# A nanobody against a DUF1330 domain-containing protein

The starting design is a nanobody that sets its CDR1 and CDR2 loops against a helical stretch of the target, a DUF1330 domain-containing protein. Its CDR3 reaches from that stretch to the neighboring strands.

Target sequence: MKAYWITRCHVHNADEYAEYVSLAGPAITGHGGKFLVRGGAQVELEGGPYERTVLVEFNSMEEANACYHSVEYKNALAFSENSSNRHVVLVEGVE

Starting nanobody: QVQLVESGGGLVQAGGSLRLSCAASGNIPRIYTMGWYRQTPGSQRELVATIVMDRRRPAGNTNYVDSVKGRFTISGDNAKNTVYLQMSSLKPEDTAVYYCNLEQFGKETLGEYEYWGQGTQVTVSS

Folding the sequences together gives this model.
């Protein structure tokens, strides 16, 4: 079963969040993540503001979970903690 | 808005070495990620190595695919916006087109943008 990493993000310190992004991208790709959405233009229909959305596909929940708890990703997380508010989920896909 | 110029590919015998370079120019932010990907016919483009570039500190925070660890080294020259891939102990399975990549975060749009070089062929003969 494919797994999906979904981030809905409100950024209030873009300089610090850029450091998170620079570290998180390689960490995710290095753990087998395939970015399908990377903060592309969006229309917020309900709720918000969560103006940035990321969608990553993994081959399994196990790989996605390993990525999130990896040293590489945890190093990135330090830069998102005070720069943003995020809702981050791992969810199993239909295939 | 960003251009990537690659060099250093070619033909080499197994066990040999090559050094790829990629210079970025244009509207480049303070912090961004550069790297190398490779592709063989009929396959998806595969990550090889990445490095975080930052004009305020030395380039670092490297990442490698397992198949090249210990053999390839990525490094950066922040003053020139240039990255290098030193490839050693080359194997025939390293034969591919190598693409330079640059990824940046847009502080106004909060989106990410990526740019690709045109690719350079690396051929490792047995």
């Amino acid at each position: 079963m494919k797994a999906y990493w979904i981030t809905r993000c409100h950024v209030h310190n873009a300089d610090e969040y850029a450091e998170y992004v620079s570290l998180a991208g390689p960490a995710i790709t290095g753990h087998g993540g395939k970015f399908l959405v990377r903060g592309g233009a969006q229309v917020e229909l309900e709720g918000g503001p969560y103006e940035r959305t990321v969608l990553v596909e993994f081959n399994s929940m196990e790989e996605a979970n390993a990525c999130y708890h990896s040293v590489e990703y945890k190093n990135a997380l330090a830069f998102s903690e005070n720069s943003s508010n995020r809702h981050v989920v791992l969810v199993e896909g239909v295939e | 808005q960003v251009q990537l110029v690659e060099s250093g590919g070619g033909l080499v015998q197994a066990g040999g070495s090559l050094r790829l370079s990629c210079a970025a120019s244009g509207n480049i932010p303070r912090i961004y990620t550069m790297g190398w990907y490779r592709q063989t016919p009929g396959s998806q483009r595969e990550l090889v190595a990445t490095i975080v570039m930052d004009r305020r500190r030395p380039a670092g925070n490297t990442n490698y695919v397992d198949s090249v660890k210990g053999r390839f080294t990525i490094s950066g020259d922040n003053a020139k916006n240039t990255v290098y891939l030193q490839m050693s102990s080359l194997k025939p399975e390293d034969t591919a087109v190598y693409y330079c990549n640059l990824e940046q975060f847009g502080k106004e749009t909060l989106g990410e943008y990526e740019y690709w070089g045109q690719g350079t062929q690396v051929t490792v003969s047995s």

Residues are numbered sequentially along each chain, not by an antibody scheme. All structures and outcomes here come from computation, not from experiment.

On the helical side, the binder's Arg30 and Arg57 form salt bridges with the target's Glu19, while Ile31, Thr33 and Val52 gather around the target's Ser22. In CDR3, Phe105 lies against the target's Tyr17, Ala18, Val21 and Arg52, and Glu103 and Glu112 pair with the target's Arg38. Each design below is compared with the parent sequence, meaning the best one so far, and every changed residue belongs to the binder.

## The middle of CDR3

Per the model, Gly106Asp probably enhances recognition of the target. Neither glycine nor aspartate holds a steady contact with the target, so the contacts do not explain the gain. Aspartate may restrict a flexible loop, though that is conjecture. The change enters the parent sequence.

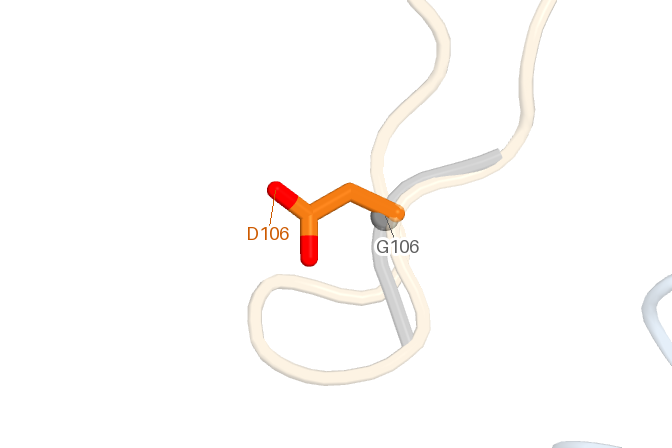
Gly106Asp has no target residue close enough to draw; in the close-ups, old side chains are gray, new ones orange and target residues blue. The close-ups each come from a single predicted structure, whose polar contacts are dashed; only those that persist from model to model count as bonds in the text.

According to the prediction, the Lys107Val variant binds about as well as the parent sequence. Lysine rests against the target's Ala14 and Asp15 and forms a salt bridge with Asp15, whereas valine reaches only Ala14. The bridge therefore seems dispensable, as ion pairs exposed to water often are. Lys107 stays.

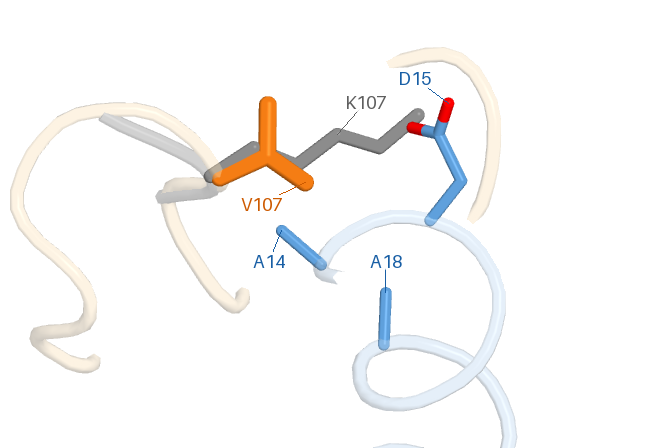
Lys107Val with the target's Ala14, Asp15 and Ala18.

Leu110Ile pushes predicted binding downward. Like leucine, isoleucine touches the target's Val11 and Glu51 and makes a backbone hydrogen bond to Arg52, and it adds packing against Arg52. Nearby, however, the binder's Glu112 loses its backbone hydrogen bond with Arg38 and its packing against Arg52. Branching closer to the backbone may shift the loop, so Leu110 is retained.

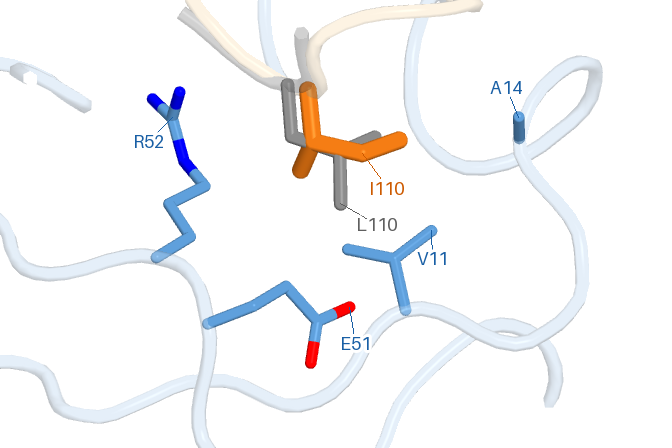
Leu110Ile with the target's Val11, Ala14, Glu51 and Arg52.

## CDR1 and CDR2 along the helical stretch

With Tyr32Ser in place, the modelled target is engaged about as well as by the parent sequence. Neither side chain makes a lasting contact, which fits the indifference to losing a large ring. The change is not adopted.

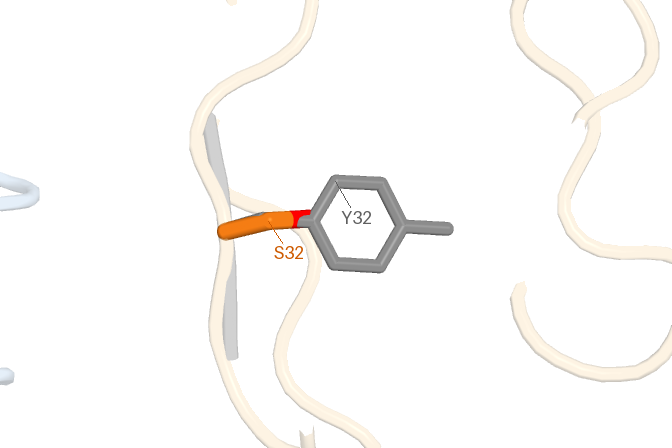
Tyr32Ser, with no target residue near enough to be shown.

For Thr33Gln, predicted binding is lower. Threonine hydrogen-bonds to the backbone of the target's Ser22. Glutamine gives that up and leans on Pro26, while the binder's Ile31 gains contact with Ala18. A long polar side chain may suit this close approach poorly, and the parent sequence stands.

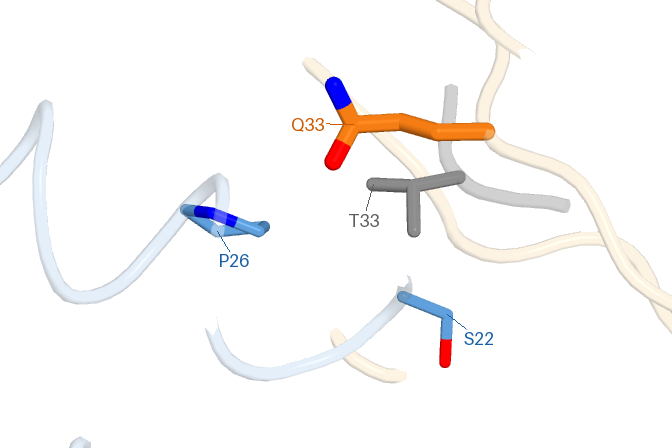
Thr33Gln with the target's Ser22 and Pro26.

Per the model, Thr50Trp + Val52Leu probably impairs recognition. Tryptophan meets the target's Pro26, as threonine does, and leucine extends valine's contact with Ser22 to include Leu23. The extra bulk may crowd the helix, but the loss cannot be assigned to either change alone. Both are dropped.

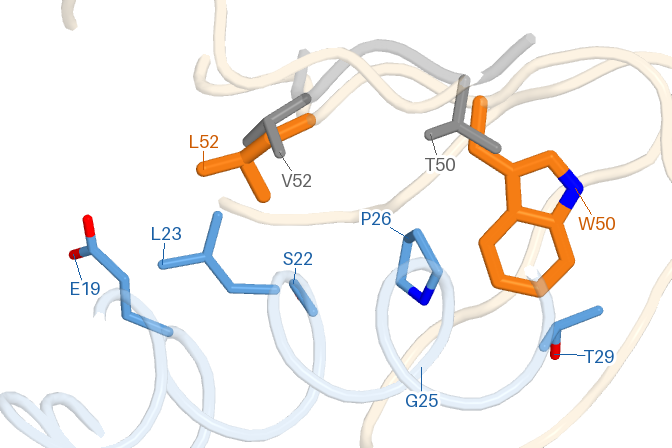
Thr50Trp + Val52Leu with target residues including Ser22, Leu23 and Pro26.

The Thr33Val variant is predicted to bind better than the parent sequence. Valine has nearly the shape of threonine, with a methyl in place of the hydroxyl. It trades the hydrogen bond to the target's Ser22 for packing against Ser22 and Pro26. Since glutamine also loses that bond and reaches Pro26, yet fares worse, the advantage probably lies in a compact, nonpolar fit. Val33 is carried forward.

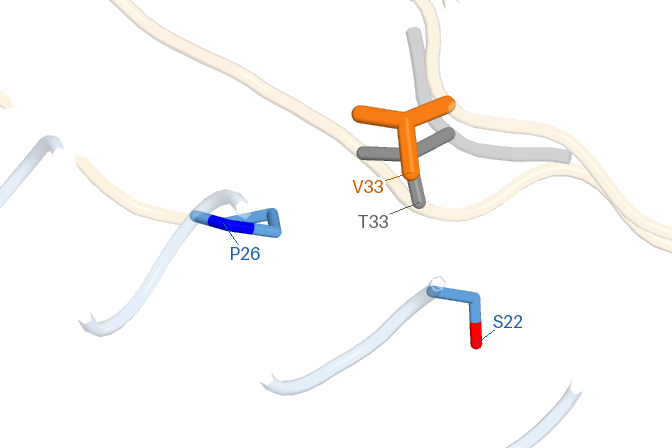
Thr33Val with the target's Ser22 and Pro26.

## CDR3 at the target's Arg38 and Arg52

Gly111Arg + Glu112Asp pushes computed binding upward. Glycine only grazes the target's Arg38, Gly39 and Arg52, whereas arginine settles against Gly39. Aspartate gives up glutamate's packing against Val21 and Arg52, but keeps the salt bridges to Arg38 and Arg52, along with the packing and backbone hydrogen bond at Arg38.

Elsewhere in the binder, Lys107 gains contact with the target's Ala18, and Glu114 loses a salt bridge with Arg38. The shorter acid may let the loop seat more closely, although this design cannot divide the credit between the changes. Both join the parent sequence.

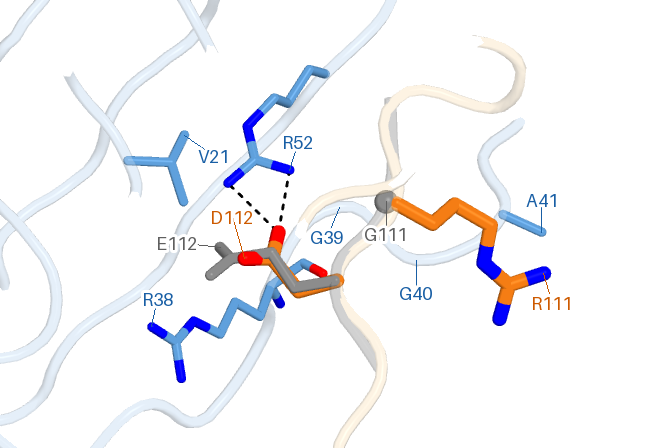
Gly111Arg + Glu112Asp with target residues including Arg38, Gly39 and Arg52.

With Leu110Pro + Asp112Tyr in place, the target is predicted to be engaged far worse than by the parent sequence. The model cannot place this binder with confidence, so there are no new contacts to read. Proline lacks a backbone NH and constrains the loop where leucine bonds to the target's Arg52, and tyrosine removes the charge that pairs with Arg38 and Arg52. Either could be responsible, and neither is kept.

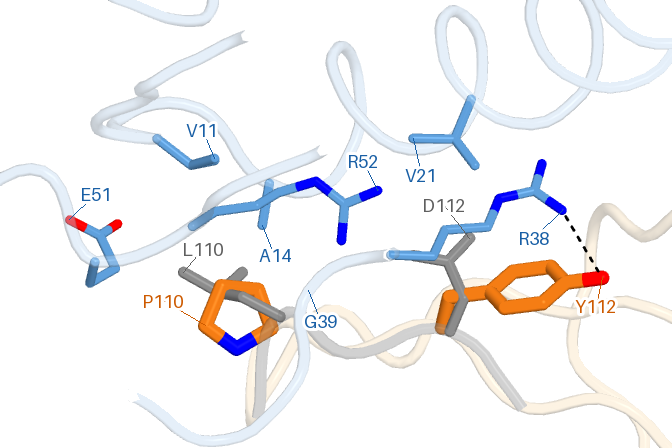
Leu110Pro + Asp112Tyr with target residues including Val11, Arg38, Glu51 and Arg52.

## Polar and nonpolar contacts in CDR1 and CDR3

For Ile31Thr, computed binding is lower. Isoleucine covers the target's Ala18, Glu19 and Ser22, while the smaller, more polar threonine just brushes Ser22. The binder's Arg30 also loses its salt bridge with Glu19, and a hydrogen bond gained between framework Asn63 and the backbone of the target's Pro26 apparently does not compensate. Ile31 may both cover the helix and position its neighbor, and it stays.

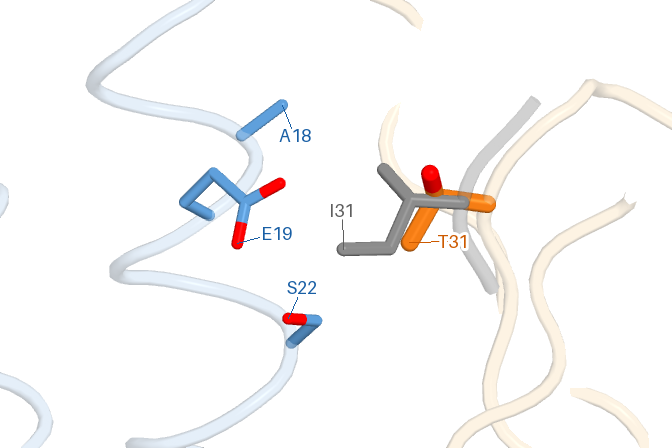
Ile31Thr with the target's Ala18, Glu19 and Ser22.

Per the model, Asp112Gln probably weakens recognition. Glutamine preserves the packing and backbone hydrogen bond with the target's Arg38, but a neutral amide cannot form the salt bridges to Arg38 and Arg52. Glutamate, of similar length, does form them, which points to charge as the important property. Asp112 is kept.

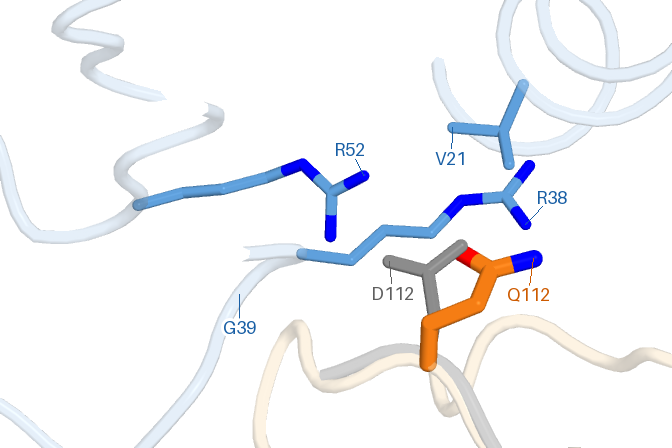
Asp112Gln with the target's Val21, Arg38, Gly39 and Arg52.

According to the prediction, the Arg30Lys + Leu110Gln variant binds worse than the parent sequence. Lysine, though still positive, does not sustain arginine's salt bridge with the target's Glu19. Glutamine keeps leucine's contacts with Val11, Glu51 and Arg52 and adds a hydrogen bond to Glu51. The cost could come from the lost bridge, from a polar group beside Val11, or from both. The pair is set aside.

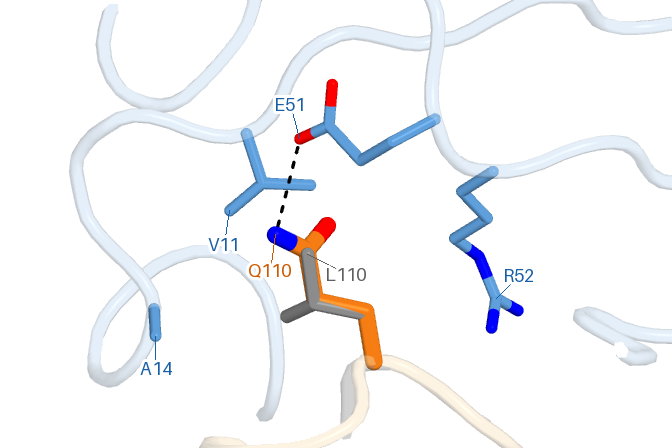
Leu110Gln with the target's Val11, Ala14, Glu51 and Arg52.

Arg111Ser + Asp112Gln pushes predicted binding sharply downward. Serine replaces arginine's packing against the target's Gly39 with a hydrogen bond to that residue's backbone. Glutamine still touches Arg38 and hydrogen-bonds to Arg52, but the salt bridges are gone, as is the backbone bond with Arg38. Asp112Gln alone keeps that backbone bond and costs less, suggesting that Arg111 helps hold this segment in place. The parent sequence is unchanged.

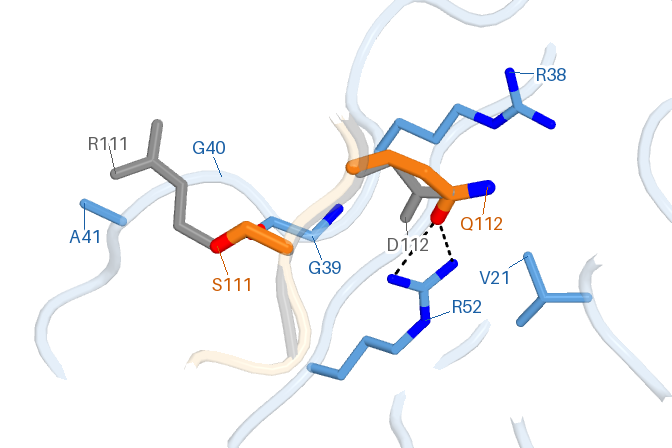
Arg111Ser + Asp112Gln with target residues including Arg38, Gly39 and Arg52.

## Around the target's Asp15, Gly39 and Ser22

With Lys107Arg in place, the modelled target is engaged about as well as by the parent sequence. Arginine reproduces lysine's contacts with the target's Ala14, Asp15 and Ala18, including the salt bridge to Asp15. Together with the valine result, this suggests a tolerant position. Lysine remains.

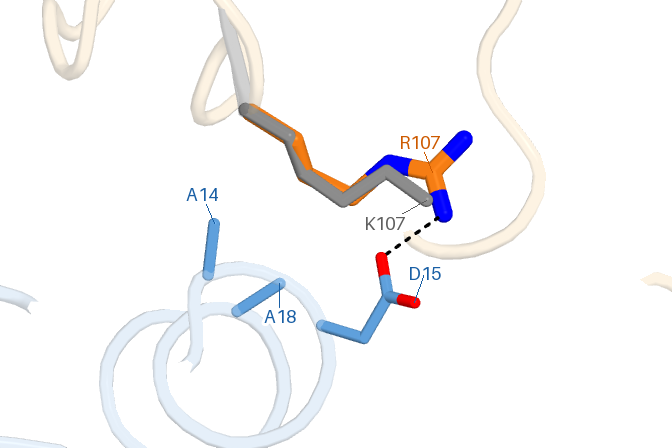
Lys107Arg with the target's Ala14, Asp15 and Ala18.

For Arg111Trp, predicted binding is lower. Arginine lies against the target's Gly39, but tryptophan sits over Gly40 and Ala41 instead, and the binder's Lys107 loses touch with Ala18. The rigid ring may displace CDR3 where a flexible chain can adapt. Arg111 is retained.

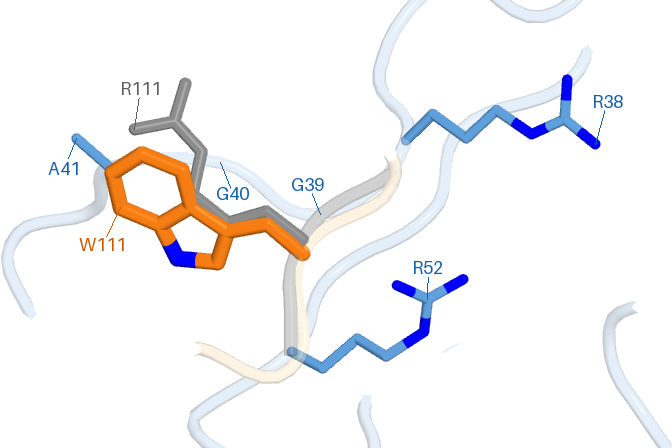
Arg111Trp with target residues including Gly39, Gly40 and Ala41.

Per the model, Val52Pro probably impairs recognition. Valine rests on the target's Ser22, whereas proline only skims Ser22, Leu23 and Pro26. The binder's Ile31 also loses contact with Ser22, and framework Asn61 with Leu23. Proline may distort CDR2 and loosen the surrounding fit, so Val52 stays.

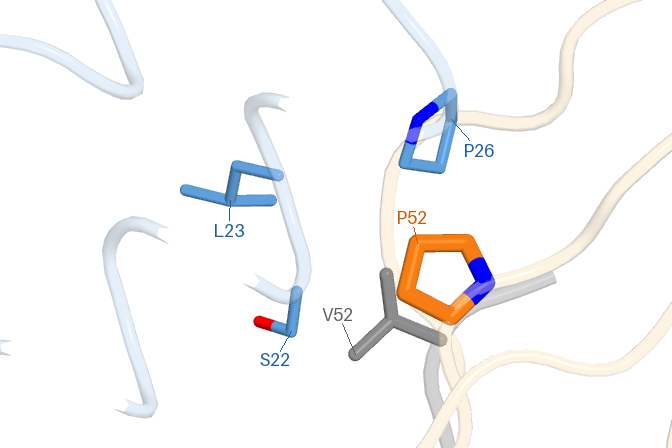
Val52Pro with the target's Ser22, Leu23 and Pro26.

## The interface as a whole

The best design carries Thr33Val + Gly106Asp + Gly111Arg + Glu112Asp. It is predicted to bind far better than the starting nanobody, with moderate confidence in the modelled interface.

Final nanobody: QVQLVESGGGLVQAGGSLRLSCAASGNIPRIYVMGWYRQTPGSQRELVATIVMDRRRPAGNTNYVDSVKGRFTISGDNAKNTVYLQMSSLKPEDTAVYYCNLEQFDKETLRDYEYWGQGTQVTVSS

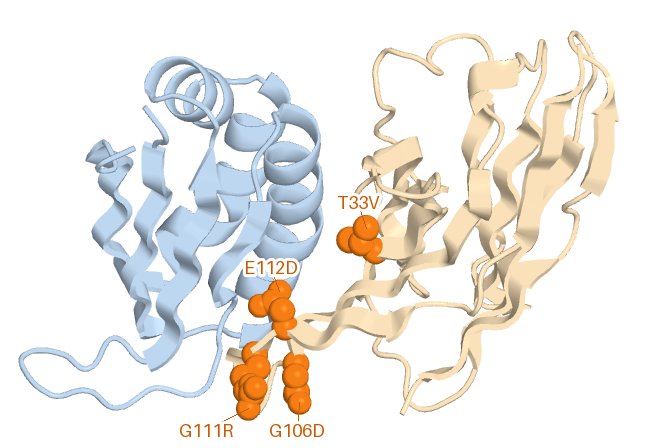
The final complex, with the target pale blue, the binder pale orange and the side chains that differ from the start as orange spheres.

Along the target's helical stretch, the predictions favor modestly sized nonpolar side chains: Ile31 over Ala18, Glu19 and Ser22, Val33 against Ser22 and Pro26, and Val52 against Ser22. The binder's Arg30 and Arg57 supply positive charge to the target's Glu19. Phe105 spans helix and strand, though its importance is untested.

At the strands and adjoining loop, the predictions favor an acid at binder position 112 to meet the target's Arg38 and Arg52, with Glu103 also pairing with Arg38. The preferred arrangement is Asp112 together with Arg111 against the target's Gly39, and Leu110 beside Val11 and Glu51. Asp106 helps without a steady contact, while positions 32 and 107 tolerate the changes tried.

The predictions argue against neutralizing position 112, and against isoleucine at 110, tryptophan at 111, threonine at 31, glutamine at 33, proline at 52, or enlarging 50 and 52 together. Above all, they favor keeping CDR3's charge pairs and backbone hydrogen bonds with the target's Arg38 and Arg52 intact.